Editing a minibinder against a polymerase beta nucleotidyltransferase domain

The starting design is a 67-residue minibinder that lays two helices against its target, a polymerase beta nucleotidyltransferase domain-containing protein from Methanosarcinales.

Target sequence: MDETPTTLDEIAGKIVNTIHPEKIIIFGSPAYSEPTEKSDIGILVIMETAKREIERIVVVNKLIREHRKKIDFNILVKTPAEVKHRLEICDPVISETISIGKVLARRKITHKTTKPLIT

Starting binder: SEDLEAIEDFLLYIRSLVNELIRRLMRNARGGSPEAKQRLYRSVRAVRRVLRRLIREVEEAKEEEEQ

Helix 1 makes most of the contacts. Its early turns lie along a target helix, with binder F10, L12 and Y13 against a stretch that includes target I54, I57 and N61, and binder E5, E8 and D9 paired with basic side chains. Binder R15 and N19 then meet the target strand at D72 to N74, and binder R23, R24 and R27 reach the region around target V93. Helix 2 adds salt bridges to target D40 and R68.

All structures and outcomes here are computed, and real binding may differ. Each step edits the best design so far, called the incumbent, and is compared with it.

Step 1 is N19K/E20M, which is predicted to be highly detrimental to binding. Binder N19 hydrogen-bonds to target N74, while binder E20 only grazes target L76 and V93. A long, charged lysine may fit poorly where the asparagine sits, but the variant cannot be placed reliably, so neither edit can be singled out. Both are dropped.

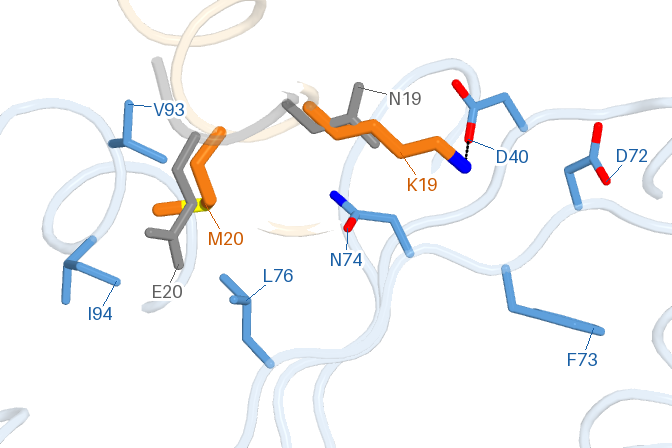
N19K/E20M near target N74, L76 and V93, with old side chains in gray, new ones in orange and target residues in blue. Only one of the repeated predictions is pictured each time, with dashes for its possible hydrogen bonds; a bond that most other predictions lack is treated as absent in the text.

Step 2 is R15D/K62A, which on this prediction would leave binding about the same. Binder R15 gives up a salt bridge to target D72 and a hydrogen bond to the backbone of target F73. Binder K62, however, takes with it an unfavorable approach to target R65. The pose shifts and binder R52 picks up the F73 backbone, so losses and gains may cancel. The incumbent stays.

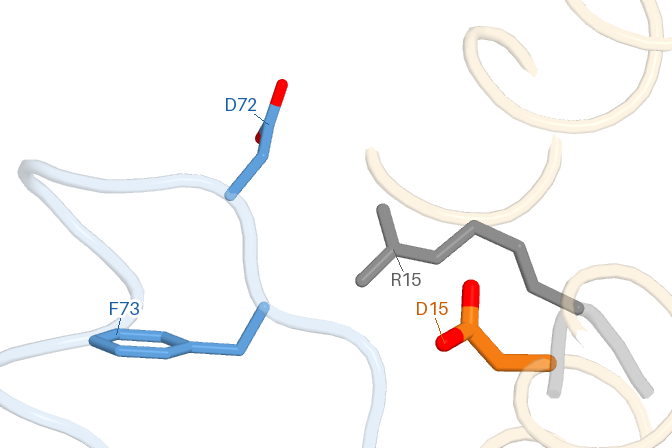
R15D beside target D72 and F73.

Step 3 is E8A/E20F, after which modelled binding is far worse than the incumbent's. Alanine cannot keep binder E8's salt bridge to target R68, and phenylalanine brings a rigid ring to the edge of target L76 and V93. Either could matter, and no dependable pose emerges to distinguish them. The pair is discarded.

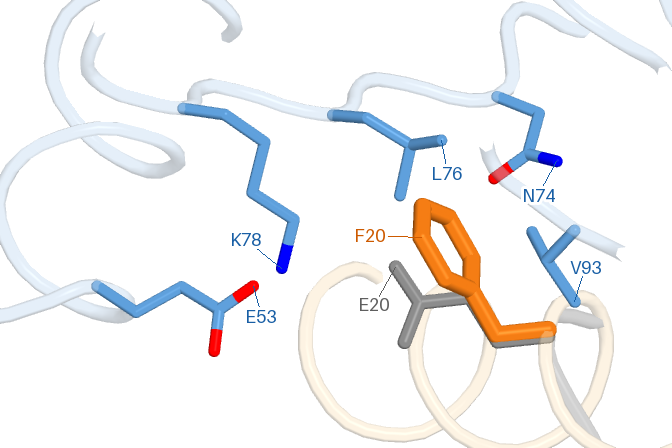
E20F laid onto the incumbent's pose, near target L76, K78 and V93.

Step 4 is L12S/R15I, a variant expected to bind far more weakly. Serine offers little to replace binder L12's packing on target N61, and isoleucine cannot form R15's polar bonds to the target strand. The pose becomes uncertain, perhaps because neighboring supports go together, and the incumbent stands.

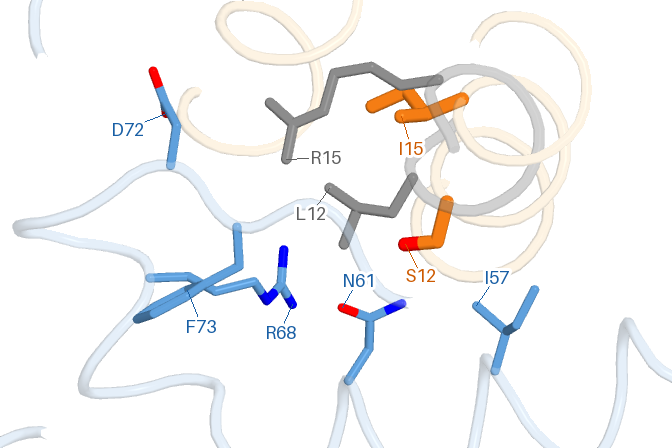
L12S/R15I near target N61, D72 and F73.

Step 5 is E8K/S16G, which is predicted to hinder binding. At binder position 8, a salt bridge to target R68 becomes a close approach of positive charges. Glycine at 16 removes a light touch on the target and may loosen the helix. Binder L12 also leaves target N61, and binder E59 loses target R68. Repulsion is a plausible contributor, and neither edit is kept.

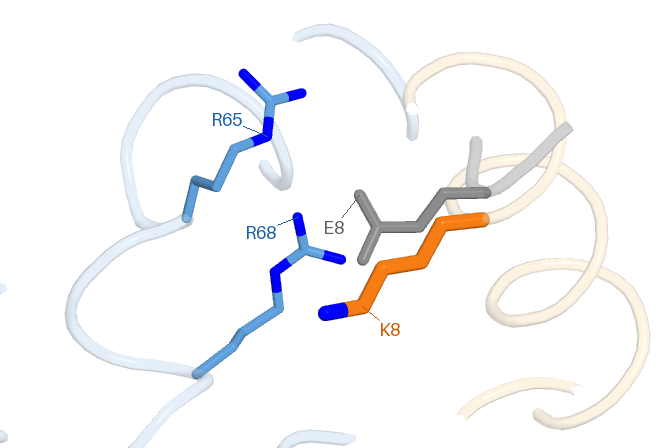
E8K beside target R65 and R68.

Step 6 is R15E/R52L, and modelling suggests poorer binding. Binder R15 and R52 pair with target D72 and D40, and neither replacement can serve an acidic partner. There is no trustworthy pose to inspect. An acid at 15 was tolerated in step 2, when R52 was there to reach the strand, so losing both arginines may be the trouble. The incumbent remains.

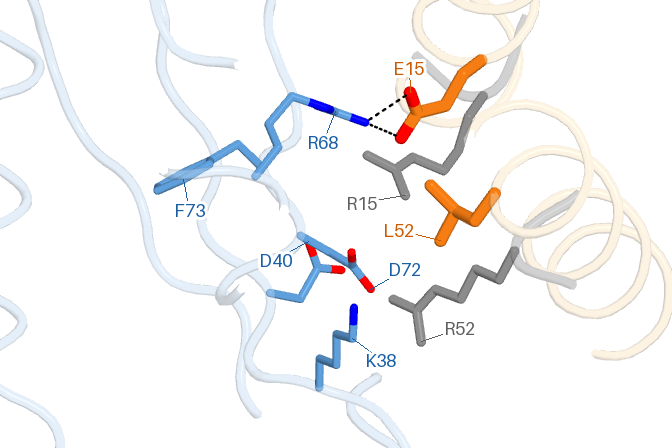
R15E/R52L near target D40, D72 and F73.

Step 7 is Y13F/R23W, which is predicted to be detrimental to binding. Without its hydroxyl, binder residue 13 keeps target I54 and I57 but loses target E53. Tryptophan at 23 retains the arginine's packing on target F27 and V93 and adds target Y32. The lost polar groups may matter more than the added aromatic surface, and the variant is set aside.

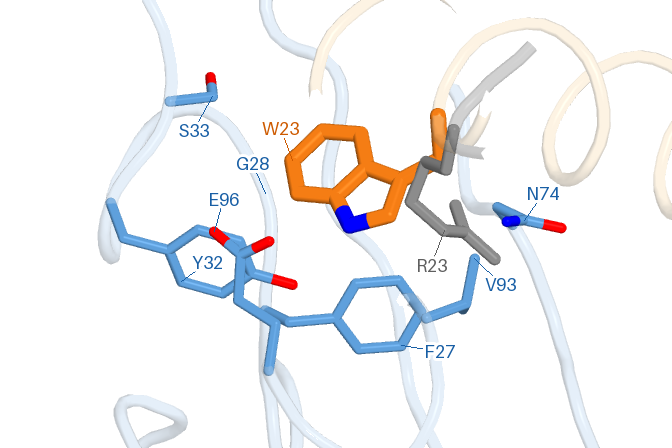
R23W among target F27, Y32, V93 and E96.

Step 8 is R24L/R30K, which on this prediction would make binding much weaker. Binder R24 lies near the like-charged target R86, but it also pairs with target D91 and packs on target V93. Binder R30 has no lasting target contact, which makes the lost salt bridge the likelier cause, though the variant's pose is too uncertain to confirm it. Both edits are dropped.

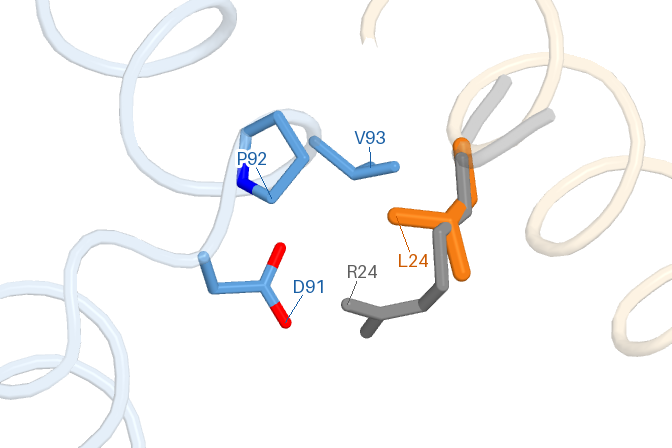
R24L beside target D91, P92 and V93.

Step 9 is E20L/R24F, after which computed binding is worse than the incumbent's. Binder L20 settles onto target L76 and V93, and binder F24 onto target P92 and V93. These are reasonable hydrophobic matches, yet the salt bridge to target D91 is gone. As in step 8, a nonpolar residue at 24 seems a poor exchange, and the incumbent holds.

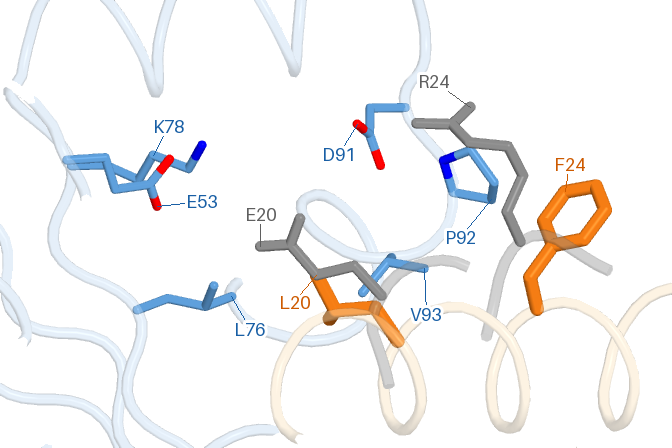
E20L/R24F near target L76, D91, P92 and V93.

Step 10 is E8D/E20T, a variant expected to bind more strongly. Binder D8 keeps the salt bridge to target R68 with a shorter side chain, and T20 packs on target L76, which the glutamate only skimmed. Binder S16 now rests on target N74 and I75 and hydrogen-bonds to the I75 backbone. A closer fit along the strand may outweigh the lost contacts of binder F10 with target I54 and binder R52 with target D40. Both edits enter the new incumbent.

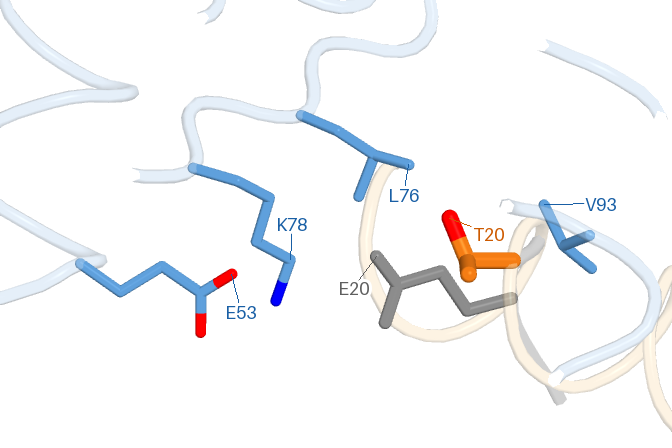
E20T near target L76, K78 and V93.

Step 11 is L12T/I22G, which is predicted to hinder binding severely. Binder L12 packs on target N61 and R68, whereas threonine reaches only N61. Binder I22 rests on target Y32, a ring that glycine can hardly reach. Despite new hydrogen bonds to target N61, packing on target D72 and N74 falls away. Glycine may cost both surface and helix stability, but the edits are confounded, and neither is kept.

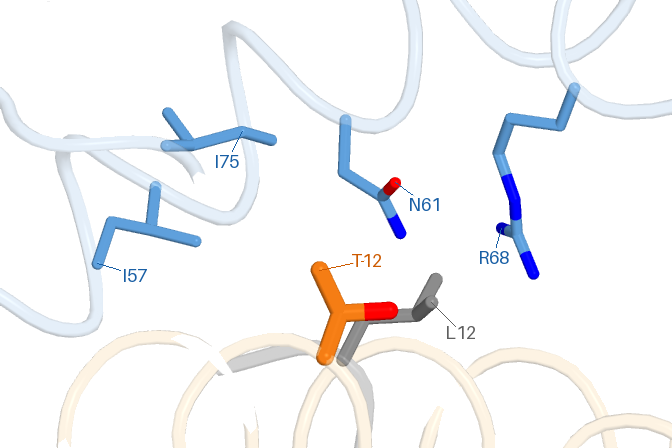
L12T beside target N61 and R68.

Step 12 is L12T/V44I, and modelling suggests much poorer binding. The same threonine now accompanies a larger side chain in helix 2, where binder V44 packs on target Y32. Crowding there is conceivable, but without a credible pose the contacts offer no explanation. The incumbent is unchanged.

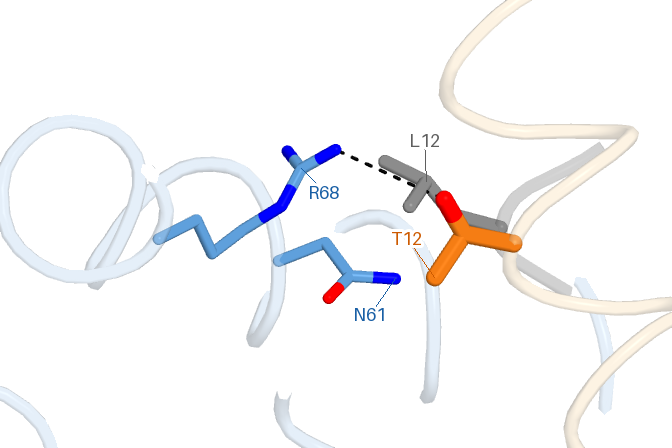
L12T with target N61 and R68.

Step 13 is I22G/V44I, which is predicted to be strongly detrimental to binding. Binder I44 still packs on target Y32, while G22 scarcely meets it. Helix 2 gains polar contacts to target S33 and E34, but binder S16 and T20 lose their packing along the target strand. Extra bulk at 44 apparently cannot stand in for the side chain at 22, and the pair is discarded.

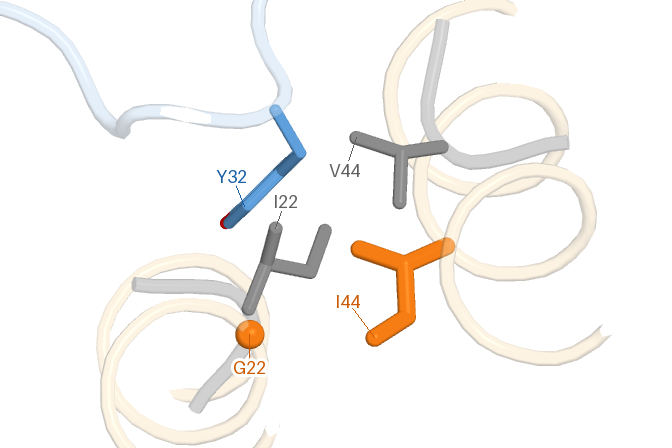
I22G/V44I around target Y32.

Step 14 is R45N/R52K, which on this prediction would make binding far weaker. Binder R45 hydrogen-bonds to the backbone of target Y32 and packs on target E34, while the shorter asparagine merely brushes target S33. Binder K52 keeps the arginine's salt bridge to target E37 and adds target D40 and D72, yet binder R15 and S16 lose packing on the strand. The added charge pairs do not seem to compensate, and the incumbent stays.

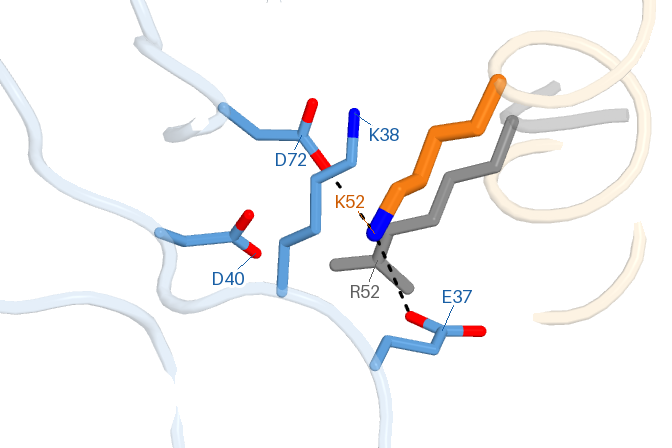
R52K among target E37, D40 and D72.

Step 15 is L12T/R27H, after which modelled binding is better than the incumbent's. Binder T12 now hydrogen-bonds to target N61 as well as packing on it, a natural match of hydroxyl and amide. Binder H27 stays on target P92 without the arginine's salt bridge to target E96, and binder E59 gains target K38. L12T also appeared in steps 11 and 12, so either its partners caused those losses or its effect depends on context. Both edits are carried forward.

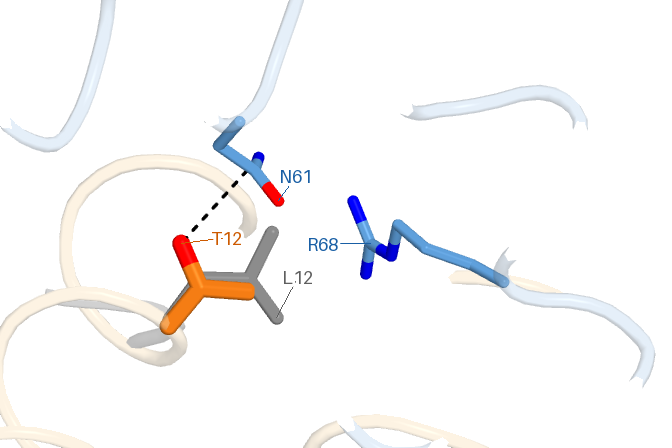
L12T next to target N61 and R68.

Step 16 is I22G/E59L, a variant expected to bind much more weakly. Binder position 22 loses target Y32, as does binder Y41. Leucine at 59 gives up the glutamate's salt bridges to target K38 and R68, and binder R15 comes close to the like-charged R68. An aromatic contact and a charge pairing are both sacrificed, and the variant is dropped.

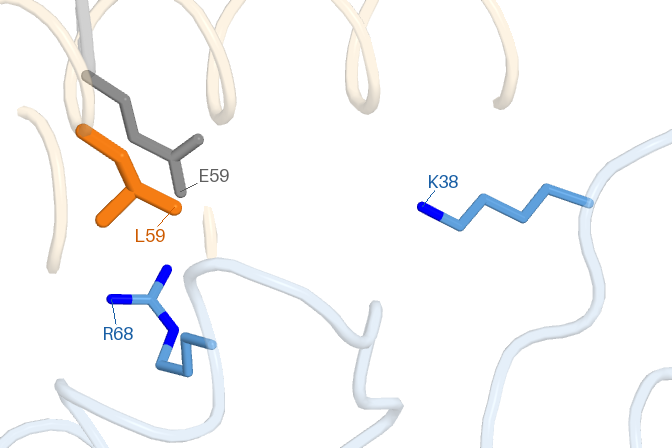
E59L near target K38 and R68.

Step 17 is I22M/E63Q, which is predicted to hinder binding greatly. Methionine is hydrophobic, yet it fails to hold binder I22's contact with target Y32, and binder T20 slips off target V93. Binder E63 only grazes target K69, a touch that glutamine loses. Together with the glycine variants, this suggests that isoleucine's branched shape matters at 22. The incumbent is retained.

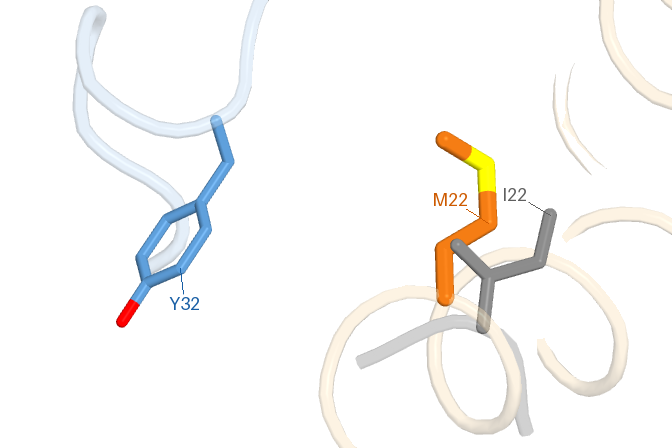
I22M beside target Y32.

Step 18 is T20Q/I55Q, and modelling suggests better binding. Binder Q20 packs on target L76 and V93 as threonine did, and residue 55 remains on the fringe of target R68. Elsewhere, binder D8 and D9 gain hydrogen bonds to target N61, and binder R23 gains one to the target V93 backbone, while some other backbone bonds go. The edited residues' own contacts do not explain the gain, which may reflect a small reseating of helix 1. Both edits are kept.

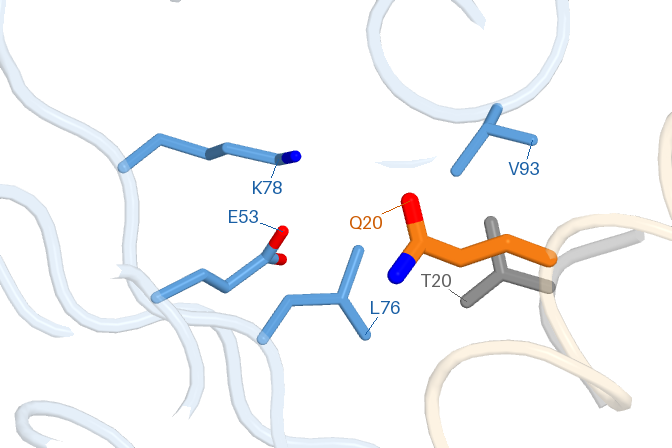
T20Q near target L76, K78 and V93.

This design is the best overall, with a confidently modelled interface and far better predicted binding than the start. It carries E8D/L12T/E20Q/R27H/I55Q.

Final binder: SEDLEAIDDFLTYIRSLVNQLIRRLMHNARGGSPEAKQRLYRSVRAVRRVLRRLQREVEEAKEEEEQ

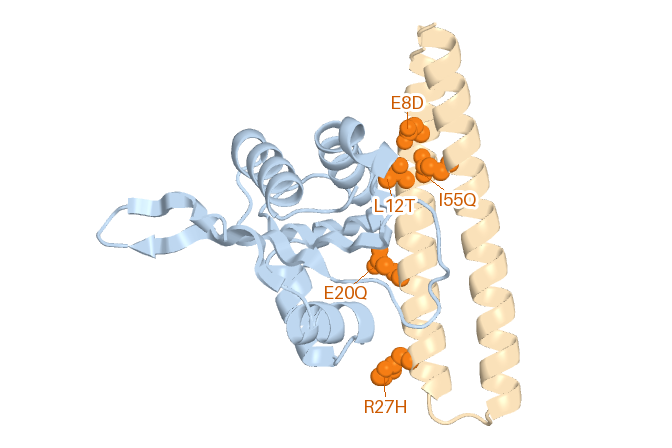
The final complex, with the target in pale blue, the binder in pale orange and side chains that differ from the start as orange spheres.

Because the edits came in pairs, what the predictions favor at any one position is an inference. Along the target helix, they favor acids at binder 5, 8, 9 and 59 facing the basic patch around target R65 and R68, a hydroxyl at 12 for target N61, and tyrosine at 13 over target I54 and I57. Along the strand, they favor serine at 16, asparagine at 19, and an uncharged polar residue at 20 that can still pack on target L76.

Around target Y32, the predictions favor isoleucine at binder 22, valine at 44 and the long reach of arginine at 45. They also favor arginines at 23 and 24, which lie on target V93 while pairing with target E96 and D91, and at 52 beside the acidic loop. Binder R15 pairs with target D72, though its loss can be offset. The changes to avoid, on these predictions, are reversing the charge at 8, putting glycine in helix 1, reshaping the side chains that meet target Y32, and trading salt bridges at 24 or 59 for hydrophobic bulk.